Nanobody design against AP-4-A phosphorylase

The starting design is a 120-residue nanobody that sits on AP-4-A phosphorylase from the Microgenomates group, touching it with all three CDRs and part of the framework. Structures and binding outcomes here are all computed, and none has been tested by experiment.

Target sequence: MHNHAPHNYNCPLCLAIQGIESDATMMKQADIFYRDDLVMAAINSKFIGNNPGHIIVFPVTHYENLYDLPEKEGNRIMNIAKEITLALKEIRKCDGTMILQNNEPASGQHAFHYHLHIFPRFEGDELHANMSDSRVATPEERKPFSSAMKEYFNK

Starting design: QVQLVETGGGLVQAGGSLRLSCAASGNNFSDYDMGWFRQAPGKQRELVAAINSNGRAGYADSVKGRFTISRDNTKGSVYLQMNSLKPEDTAVYYCAAPPSSPDSFAWAYWGRGTQVTVSS

This is the structural model for those sequences.
């Protein structure tokens, strides 16, 4: 067992899954553009480098990391990630897509609920060099990205 | 752990300017992203500006072009320069920080707030 969440962890993703908007979670309900019985997807609350509006996909049941993630949730996450990457190609006209997922603090995990990051990539965007250069985006900054994804997934 | 204290609030006429300061005490201030929130009476607290450890900044639409967030990591301070103030900017202003991590989704540390009142 390789879990790092403190005792009585108040998971910000679980709060968002429950529909709660508060200081304990940066995620707004407006950021969420997809949900089914197993997974949820939203615009990330932080922008990294010059890459605004990337996506996270996460299970609706709390699993801290990949080691705890059941096969059924893992399969659904990858199926939805495929659809999201195709949506990004259409909406963002990106030159590629990148997926990453962190397990344990040494890798950079600090929200202890499994989540898969999906980035639209552009030639020369320098994302790898700027991976540690994140900032919190305001809800207004996130809105154009979530609105575009909602339109795609509500067709 | 970090403790945050806001100063610089007060009464100002519409069209005026005010500069808020947030003093941070504790270890490793330079590692933290910082934000300014405001809460008007009867309203939810809203993020108006955020700045990361490298100085990258973002703003709410309602303040963009009028407010500037900045930081001085040597002094352990974050600032909000508020220009062209409007009566709707009247609120208690709070500085806040998440844990030091790009993979964090919670605001963990909060100041006690400072009142800004903009008279018409």

Numbering is sequential along each chain and follows no antibody scheme. In the binder's CDR3, Phe105 rests against target Pro12, Leu13, Ile56, Ala111 and His115, while Asp103 hydrogen-bonds to target His115 and His117. CDR2 gathers Asn52, Asn54 and Arg56 around target Asp133. CDR1 Asp33 forms a salt bridge with target Lys46, and framework Arg45 forms another with target Asp23.

Each candidate is made from the working design, meaning the best so far, and compared with it. Mutations always refer to the binder.

Candidate 1. Pro102Leu changes a CDR3 proline that only grazes target Lys46, Met131 and Ser134. The mutant is predicted to bind about as tightly as the working design and is not kept. Leu102 packs against target Ser132, a small polar residue that probably offers a hydrophobic side chain little reward.

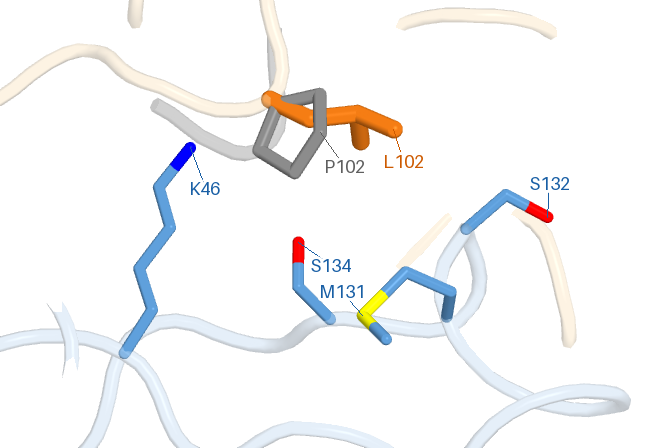
Pro102Leu with target Lys46, Met131, Ser132 and Ser134, showing the old side chain in gray, the new one in orange and target residues in blue. The close-ups each come from a single predicted structure, whose polar contacts are dashed; the description keeps to bonds found in a majority of the models.

Candidate 2. The binder is changed by Gly58Arg + Ser101Lys. CDR2 Gly58 lies lightly against target Arg135, Thr138 and Glu141, while CDR3 Ser101 hydrogen-bonds to target His110 and, through its backbone, Lys46. The predicted result is a large loss of binding. No reliable pose emerges. Long cationic side chains near target Arg135 and Lys46 could crowd or repel them, but neither mutation can be singled out.

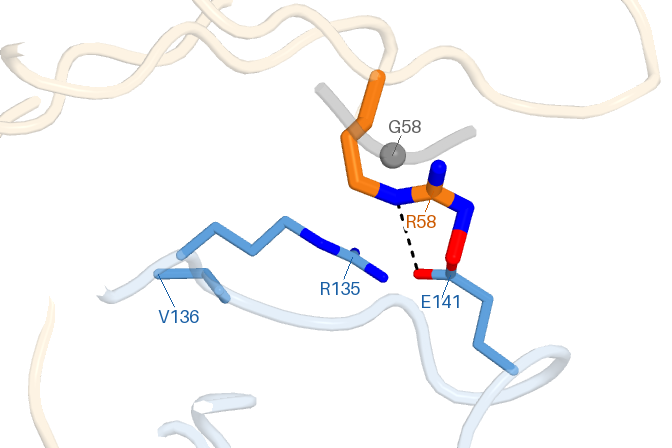
Gly58Arg with target Arg135, Val136 and Glu141.

Candidate 3. Asn52Lys replaces a CDR2 residue that hydrogen-bonds to target Asp133 and the Ser134 backbone and packs on Ser134 and Arg135. It is predicted to be highly detrimental to binding, and the binder cannot be placed with confidence. Although lysine might pair with Asp133, it probably cannot reproduce the short amide's hydrogen bonds, and it brings positive charge toward Arg135.

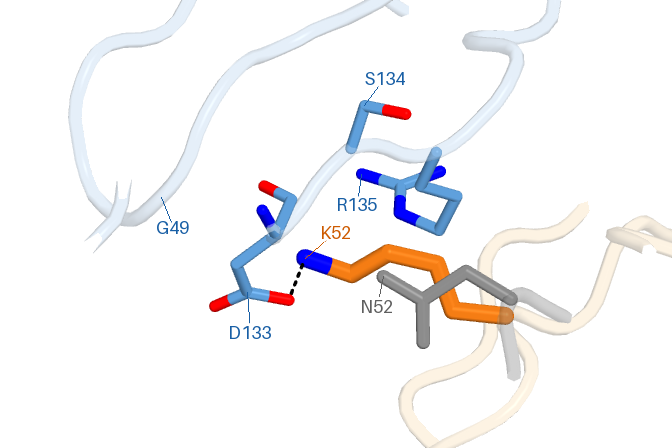
Asn52Lys with target Gly49, Asp133, Ser134 and Arg135.

Candidate 4. Tyr59Asp alters a CDR2 residue whose backbone hydrogen-bonds to target Thr138. With aspartate swapped in, the nanobody ends up a weaker predicted binder. The bond is gone, and Asp59 only brushes target Thr138 and Glu141. A negative charge near that glutamate may push the backbone out of position.

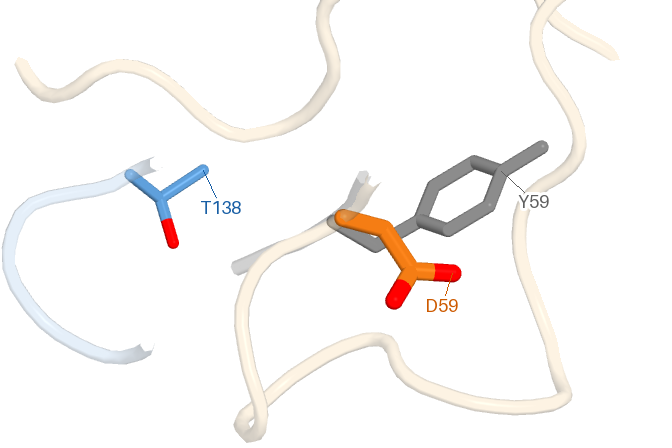
Tyr59Asp with target Thr138.

Candidate 5. Gly58Tyr puts a ring where glycine skims target Arg135, Thr138 and Glu141. Computed binding after this mutation is worse than that of the working design. Tyr58 packs on target Thr138, but binder Leu47 loses its own contact there, and binder Asn52 loses its bonds to target Asp133 and Ser134. The added bulk appears to shift CDR2, at a cost that new contacts elsewhere do not repay.

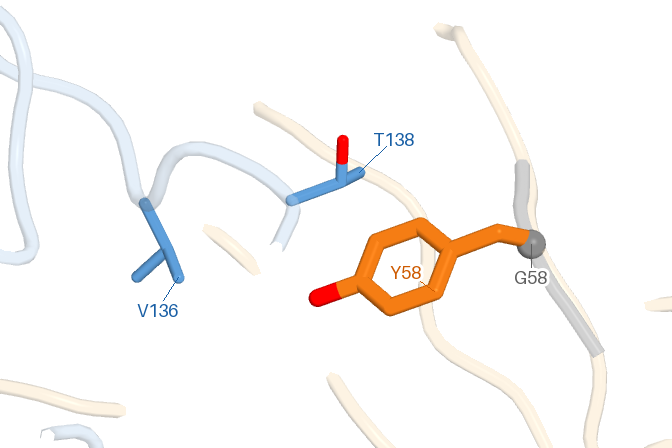
Gly58Tyr with target Val136 and Thr138, with the old binder laid onto the new pose.

Candidate 6. Ser101Thr + Phe105Trp changes two CDR3 residues: the serine bonded to target Lys46 and His110, and the phenylalanine lying against target Pro12, Leu13, Ile56, Ala111 and His115. This binder is predicted to bind more tightly and becomes the working design. Trp105 retains the packing, except on His115, and the backbone bond to target Met26. Thr101 makes no consistent contact, and binder Asp103 loses its backbone bond to target Ala111. The larger ring may fill the mostly hydrophobic pocket better, but the contacts show no clear gain and the credit belongs to the pair.

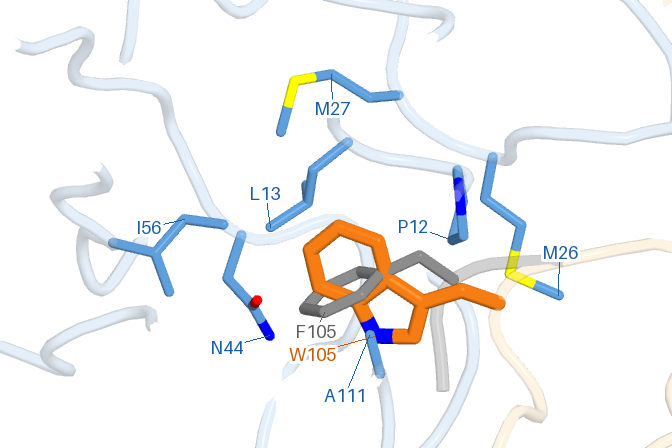
Phe105Trp with target Pro12, Leu13, Met26, Met27, Asn44, Ile56 and Ala111.

Candidate 7. The binder is changed by Pro102Tyr, at a proline now modelled loosely beside target Pro105, Gln109, His110 and Phe112. No net effect on binding is predicted, so proline stays. Tyr102 merely grazes target His110 and Phe112, suggesting that its ring finds little surface to cover.

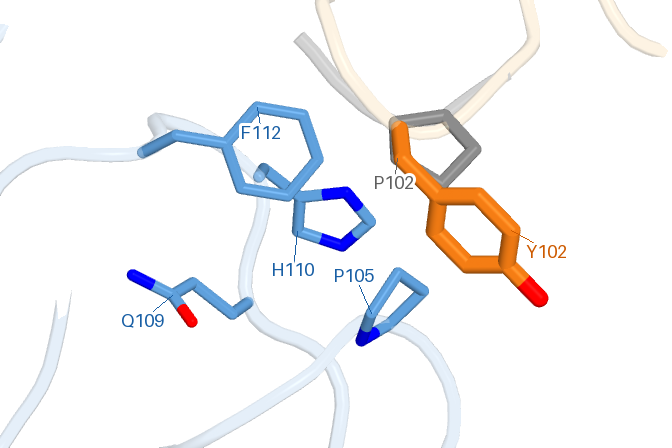
Pro102Tyr with target Pro105, Gln109, His110 and Phe112.

Candidate 8. Pro98Ile replaces a proline near the start of CDR3 that packs on target Met26. It is predicted to benefit binding and joins the working design. Ile98 itself has only faint contact with target Met26, Lys46 and Val136. However, the backbones of binder Pro99 and Ser100 gain hydrogen bonds to target Lys46 and Ser134 respectively, and binder Arg56 packs on target Arg135. Binder Trp107 gives up contacts with target Asp23 and Met26. Removing the proline's constraint plausibly lets the loop settle differently.

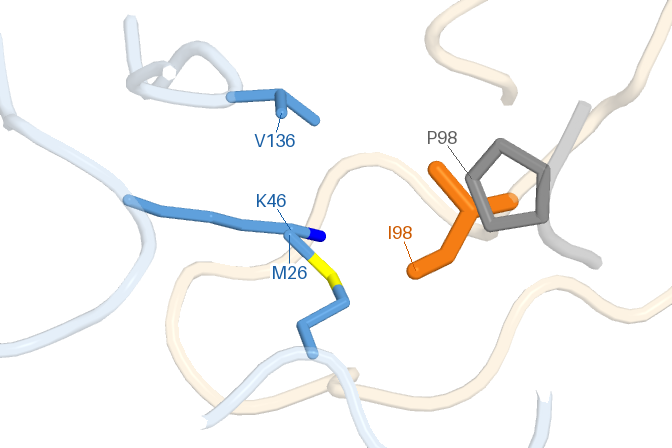
Pro98Ile with target Met26, Lys46 and Val136.

Candidate 9. Gly58Tyr + Trp105Gln changes the glycine near target Arg135, Thr138 and Glu141, along with the pocket tryptophan, which now also touches target His115 and hydrogen-bonds to Asn44. Swapping in both gives a weaker predicted binder. Gln105 keeps the bonds to target Met26 and Asn44 but loses packing on Asn44, Ile56 and His115, while Tyr58 hardly engages the target. A less filled pocket may contribute, but Gly58Tyr was already unfavorable alone, so glutamine's share is uncertain.

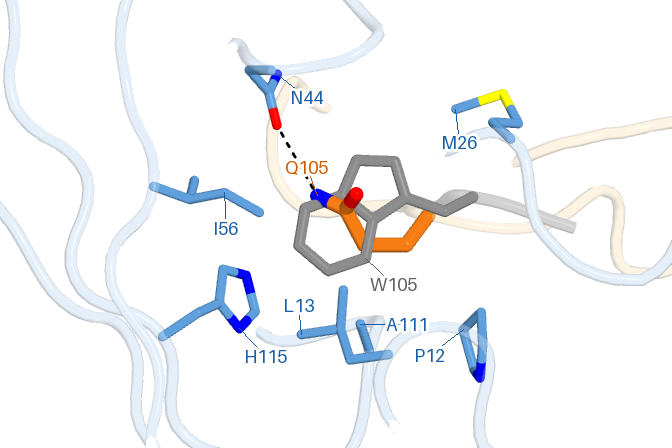
Trp105Gln with target Pro12, Leu13, Met26, Asn44, Ile56, Ala111 and His115.

Candidate 10. Asn52Tyr replaces the amide bonded to target Asp133 and Ser134 with an aromatic ring. Predicted binding is far worse than that of the working design. Tyr52 packs on target Arg135 but makes neither hydrogen bond, and binder Asn54 and Arg56 stop packing on target Asp133. Like lysine, tyrosine seems too large for this closely fitted polar cluster.

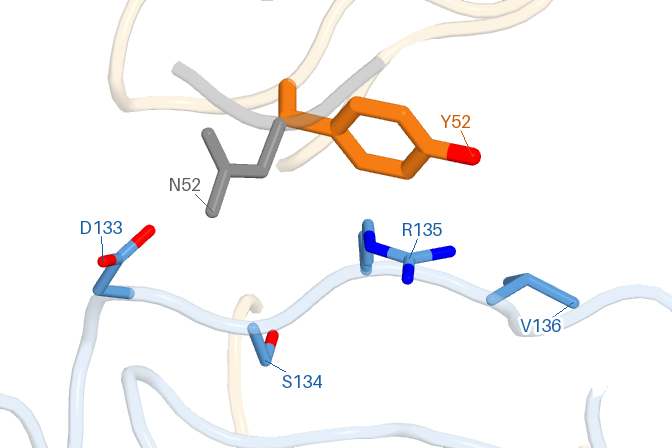
Asn52Tyr with target Asp133, Ser134, Arg135 and Val136.

Candidate 11. Asn52Glu puts an acid at the same position, facing target Asp133, Ser134 and Arg135. This binder is expected to bind more loosely. Glu52 barely reaches target Arg135 and Val136, binder Asn54 loses its bond to target Asp133, and the framework contacts around target Asp23 rearrange. Glutamate cannot donate hydrogen bonds and may repel Asp133. Together with lysine and tyrosine, it suggests that both the size and the bonding geometry of asparagine matter.

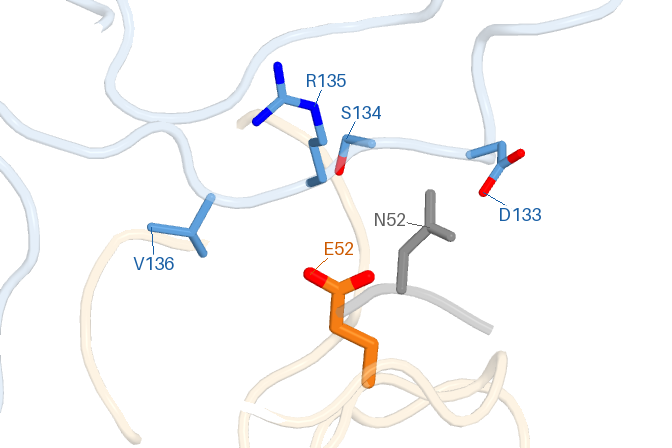
Asn52Glu with target Asp133, Ser134, Arg135 and Val136.

Candidate 12. The binder is changed by Pro102Trp. In the current working design, this proline packs on target Ile48 and Ser134, and its backbone hydrogen-bonds to target Asn44. Binding is predicted to be impaired. Trp102 packs on target Ile48, Leu100, His117, Phe119 and Met131 and bonds to the Met131 backbone, but the Asn44 bond disappears. Leucine and tyrosine were tolerated when the proline was loosely engaged, so the cost may come from disturbing a loop that is now better seated.

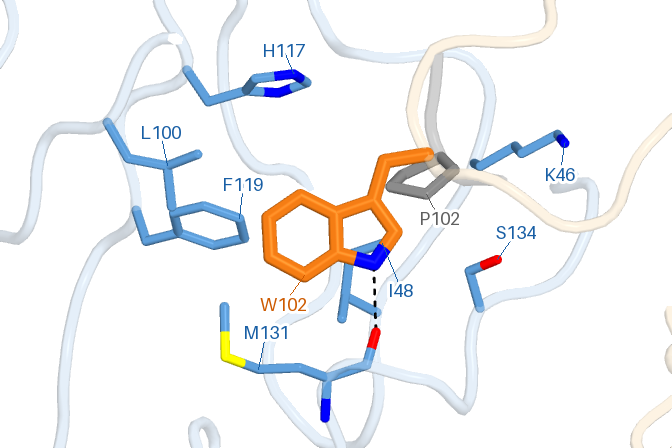
Pro102Trp with target Lys46, Ile48, Leu100, His117, Phe119, Met131 and Ser134.

Candidate 13. Ala57Pro + Ser100Tyr changes a CDR2 alanine that grazes target Arg135 and a CDR3 serine whose backbone bonds to target Ser134. The pair is predicted to be strongly detrimental. Pro57 remains peripheral, Tyr100 trades the bond for packing on target Ser132, and binder Arg56 no longer packs on target Asp133. Proline may strain CDR2, or tyrosine may crowd CDR3, and the two effects cannot be separated.

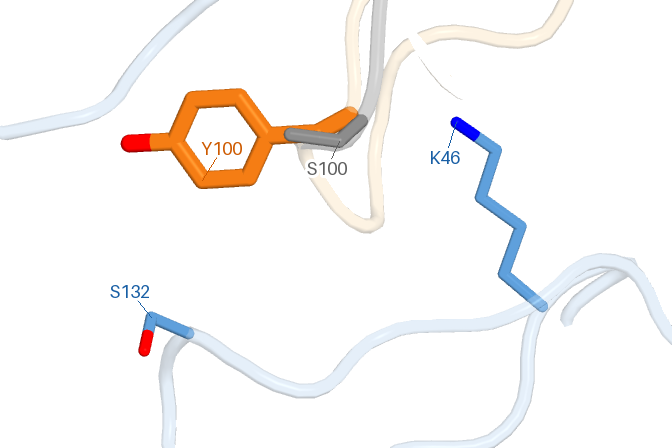
Ser100Tyr with target Lys46 and Ser132.

Candidate 14. Asp33Val replaces the CDR1 aspartate, which now sits only loosely by target Lys46, Ser134, Arg135 and Val136. With valine in place, the nanobody is a weaker predicted binder. Val33 packs on target Val136, and binder Ile98 on target Lys46. A negative charge near Lys46 and Arg135 may be worth more than this packing, even without a steady salt bridge.

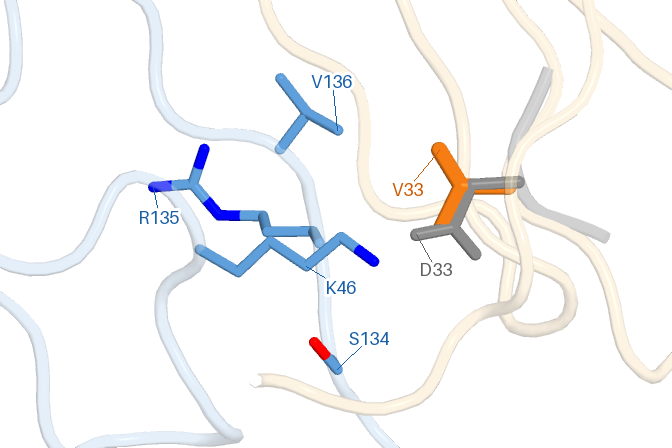
Asp33Val with target Lys46, Ser134, Arg135 and Val136.

Candidate 15. Thr101Val removes the hydroxyl from a residue that now packs on target His110 and bonds through its backbone to target Lys46. Modelled binding is on par with that of the working design, which keeps threonine. The similarly shaped valine preserves both contacts, so the hydroxyl appears dispensable. Nearby, binder Asp103 gains a backbone bond to target Ala111 while binder Ser100 loses its bond to target Ser134.

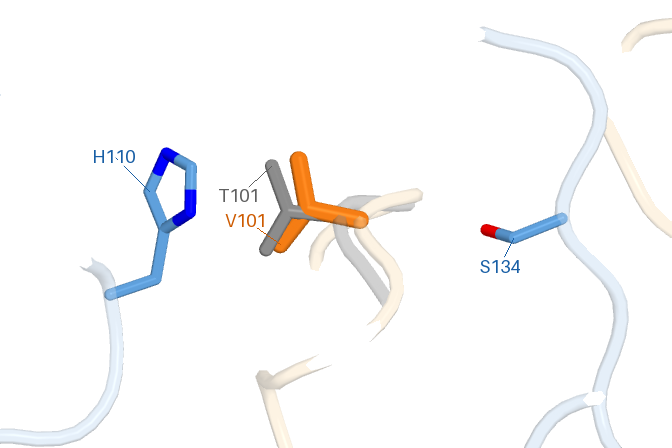
Thr101Val with target His110 and Ser134.

Candidate 16. Asp103Glu lengthens a CDR3 acid that hydrogen-bonds to target His115 and the backbones of His110 and Ala111. The mutant is predicted to bind much like the working design and is not adopted. Glu103 keeps the His110 and His115 bonds and reaches target Asn102 and His117, but it drops the Ala111 bond, and binder Pro102 loses contact with target Asn44 and Ile48. The gains and losses seem to cancel.

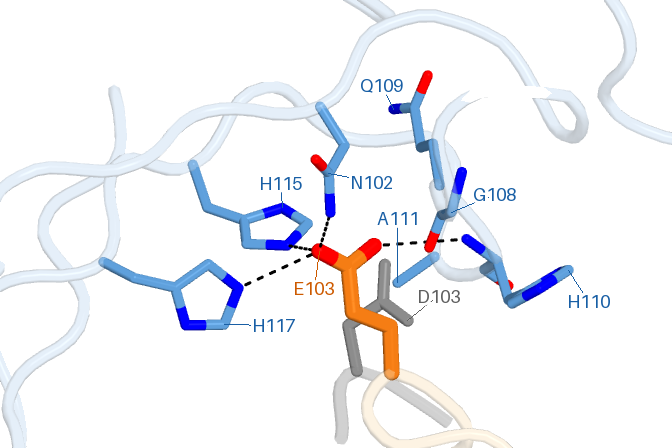
Asp103Glu with target Asn102, Gly108, Gln109, His110, Ala111, His115 and His117.

Candidate 17. The binder is changed by Ala106Leu, at a CDR3 alanine in slight contact with target Ala24 and Met26. The prediction shows no net effect, and alanine stays. Leu106 packs on target Asn10, Pro12, Ala24 and Thr25, and binder Asp33 regains its salt bridge with target Lys46. These contacts do not explain why nothing is gained.

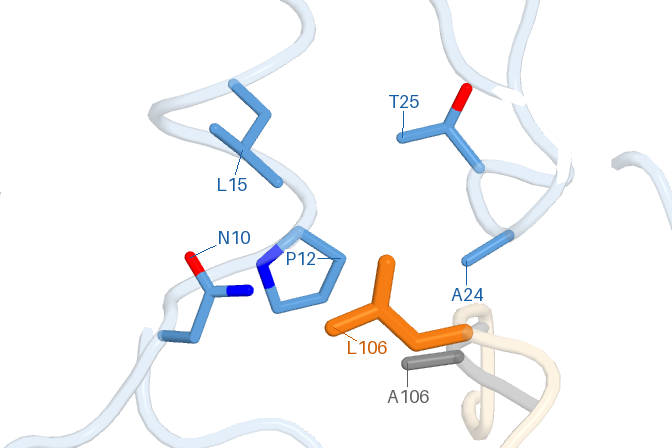
Ala106Leu with target Asn10, Pro12, Leu15, Ala24 and Thr25.

The best design overall is candidate 8, which carries Pro98Ile + Ser101Thr + Phe105Trp. Its interface is modelled with confidence, and it is predicted to bind far better than the starting design.

Final design: QVQLVETGGGLVQAGGSLRLSCAASGNNFSDYDMGWFRQAPGKQRELVAAINSNGRAGYADSVKGRFTISRDNTKGSVYLQMNSLKPEDTAVYYCAAIPSTPDSWAWAYWGRGTQVTVSS

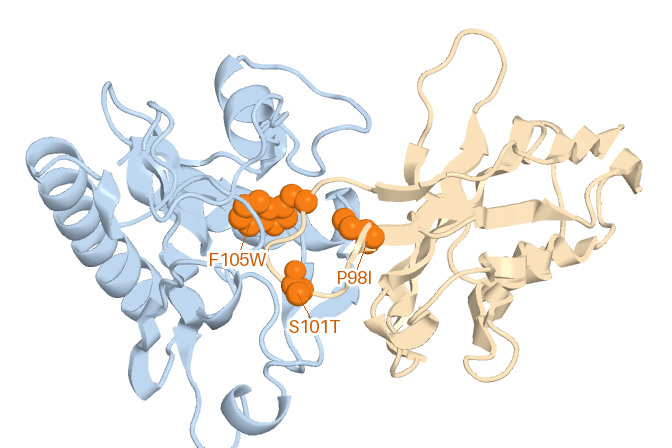
The whole final complex, with the target in pale blue, the binder in pale orange and the side chains that differ from the start as orange spheres.

The predictions favor a binder anchored by both CDR2 and CDR3. In CDR2, they favor asparagine at 52, joined by Asn54 and Arg56 around target Asp133, with glycine at 58 and tyrosine at 59 beside target Thr138. In CDR3, the best model has a large aromatic at 105 against target Pro12, Leu13 and Ile56, though tryptophan's advantage is seen only together with Thr101. Isoleucine is preferred to proline at 98, apparently because it helps the loop backbone bond to target Lys46 and Ser134. Either acid suits 103 among the target's histidines, threonine or valine suits 101, and alanine or leucine suits 106. Aspartate is favored over valine at 33, near target Lys46.

The predictions argue against larger or charged residues at binder position 52, bulk at 58, an acid at 59, and tryptophan at 102 in the seated loop. Extra side-chain packing alone brings little predicted benefit on this target, especially when it displaces existing hydrogen bonds.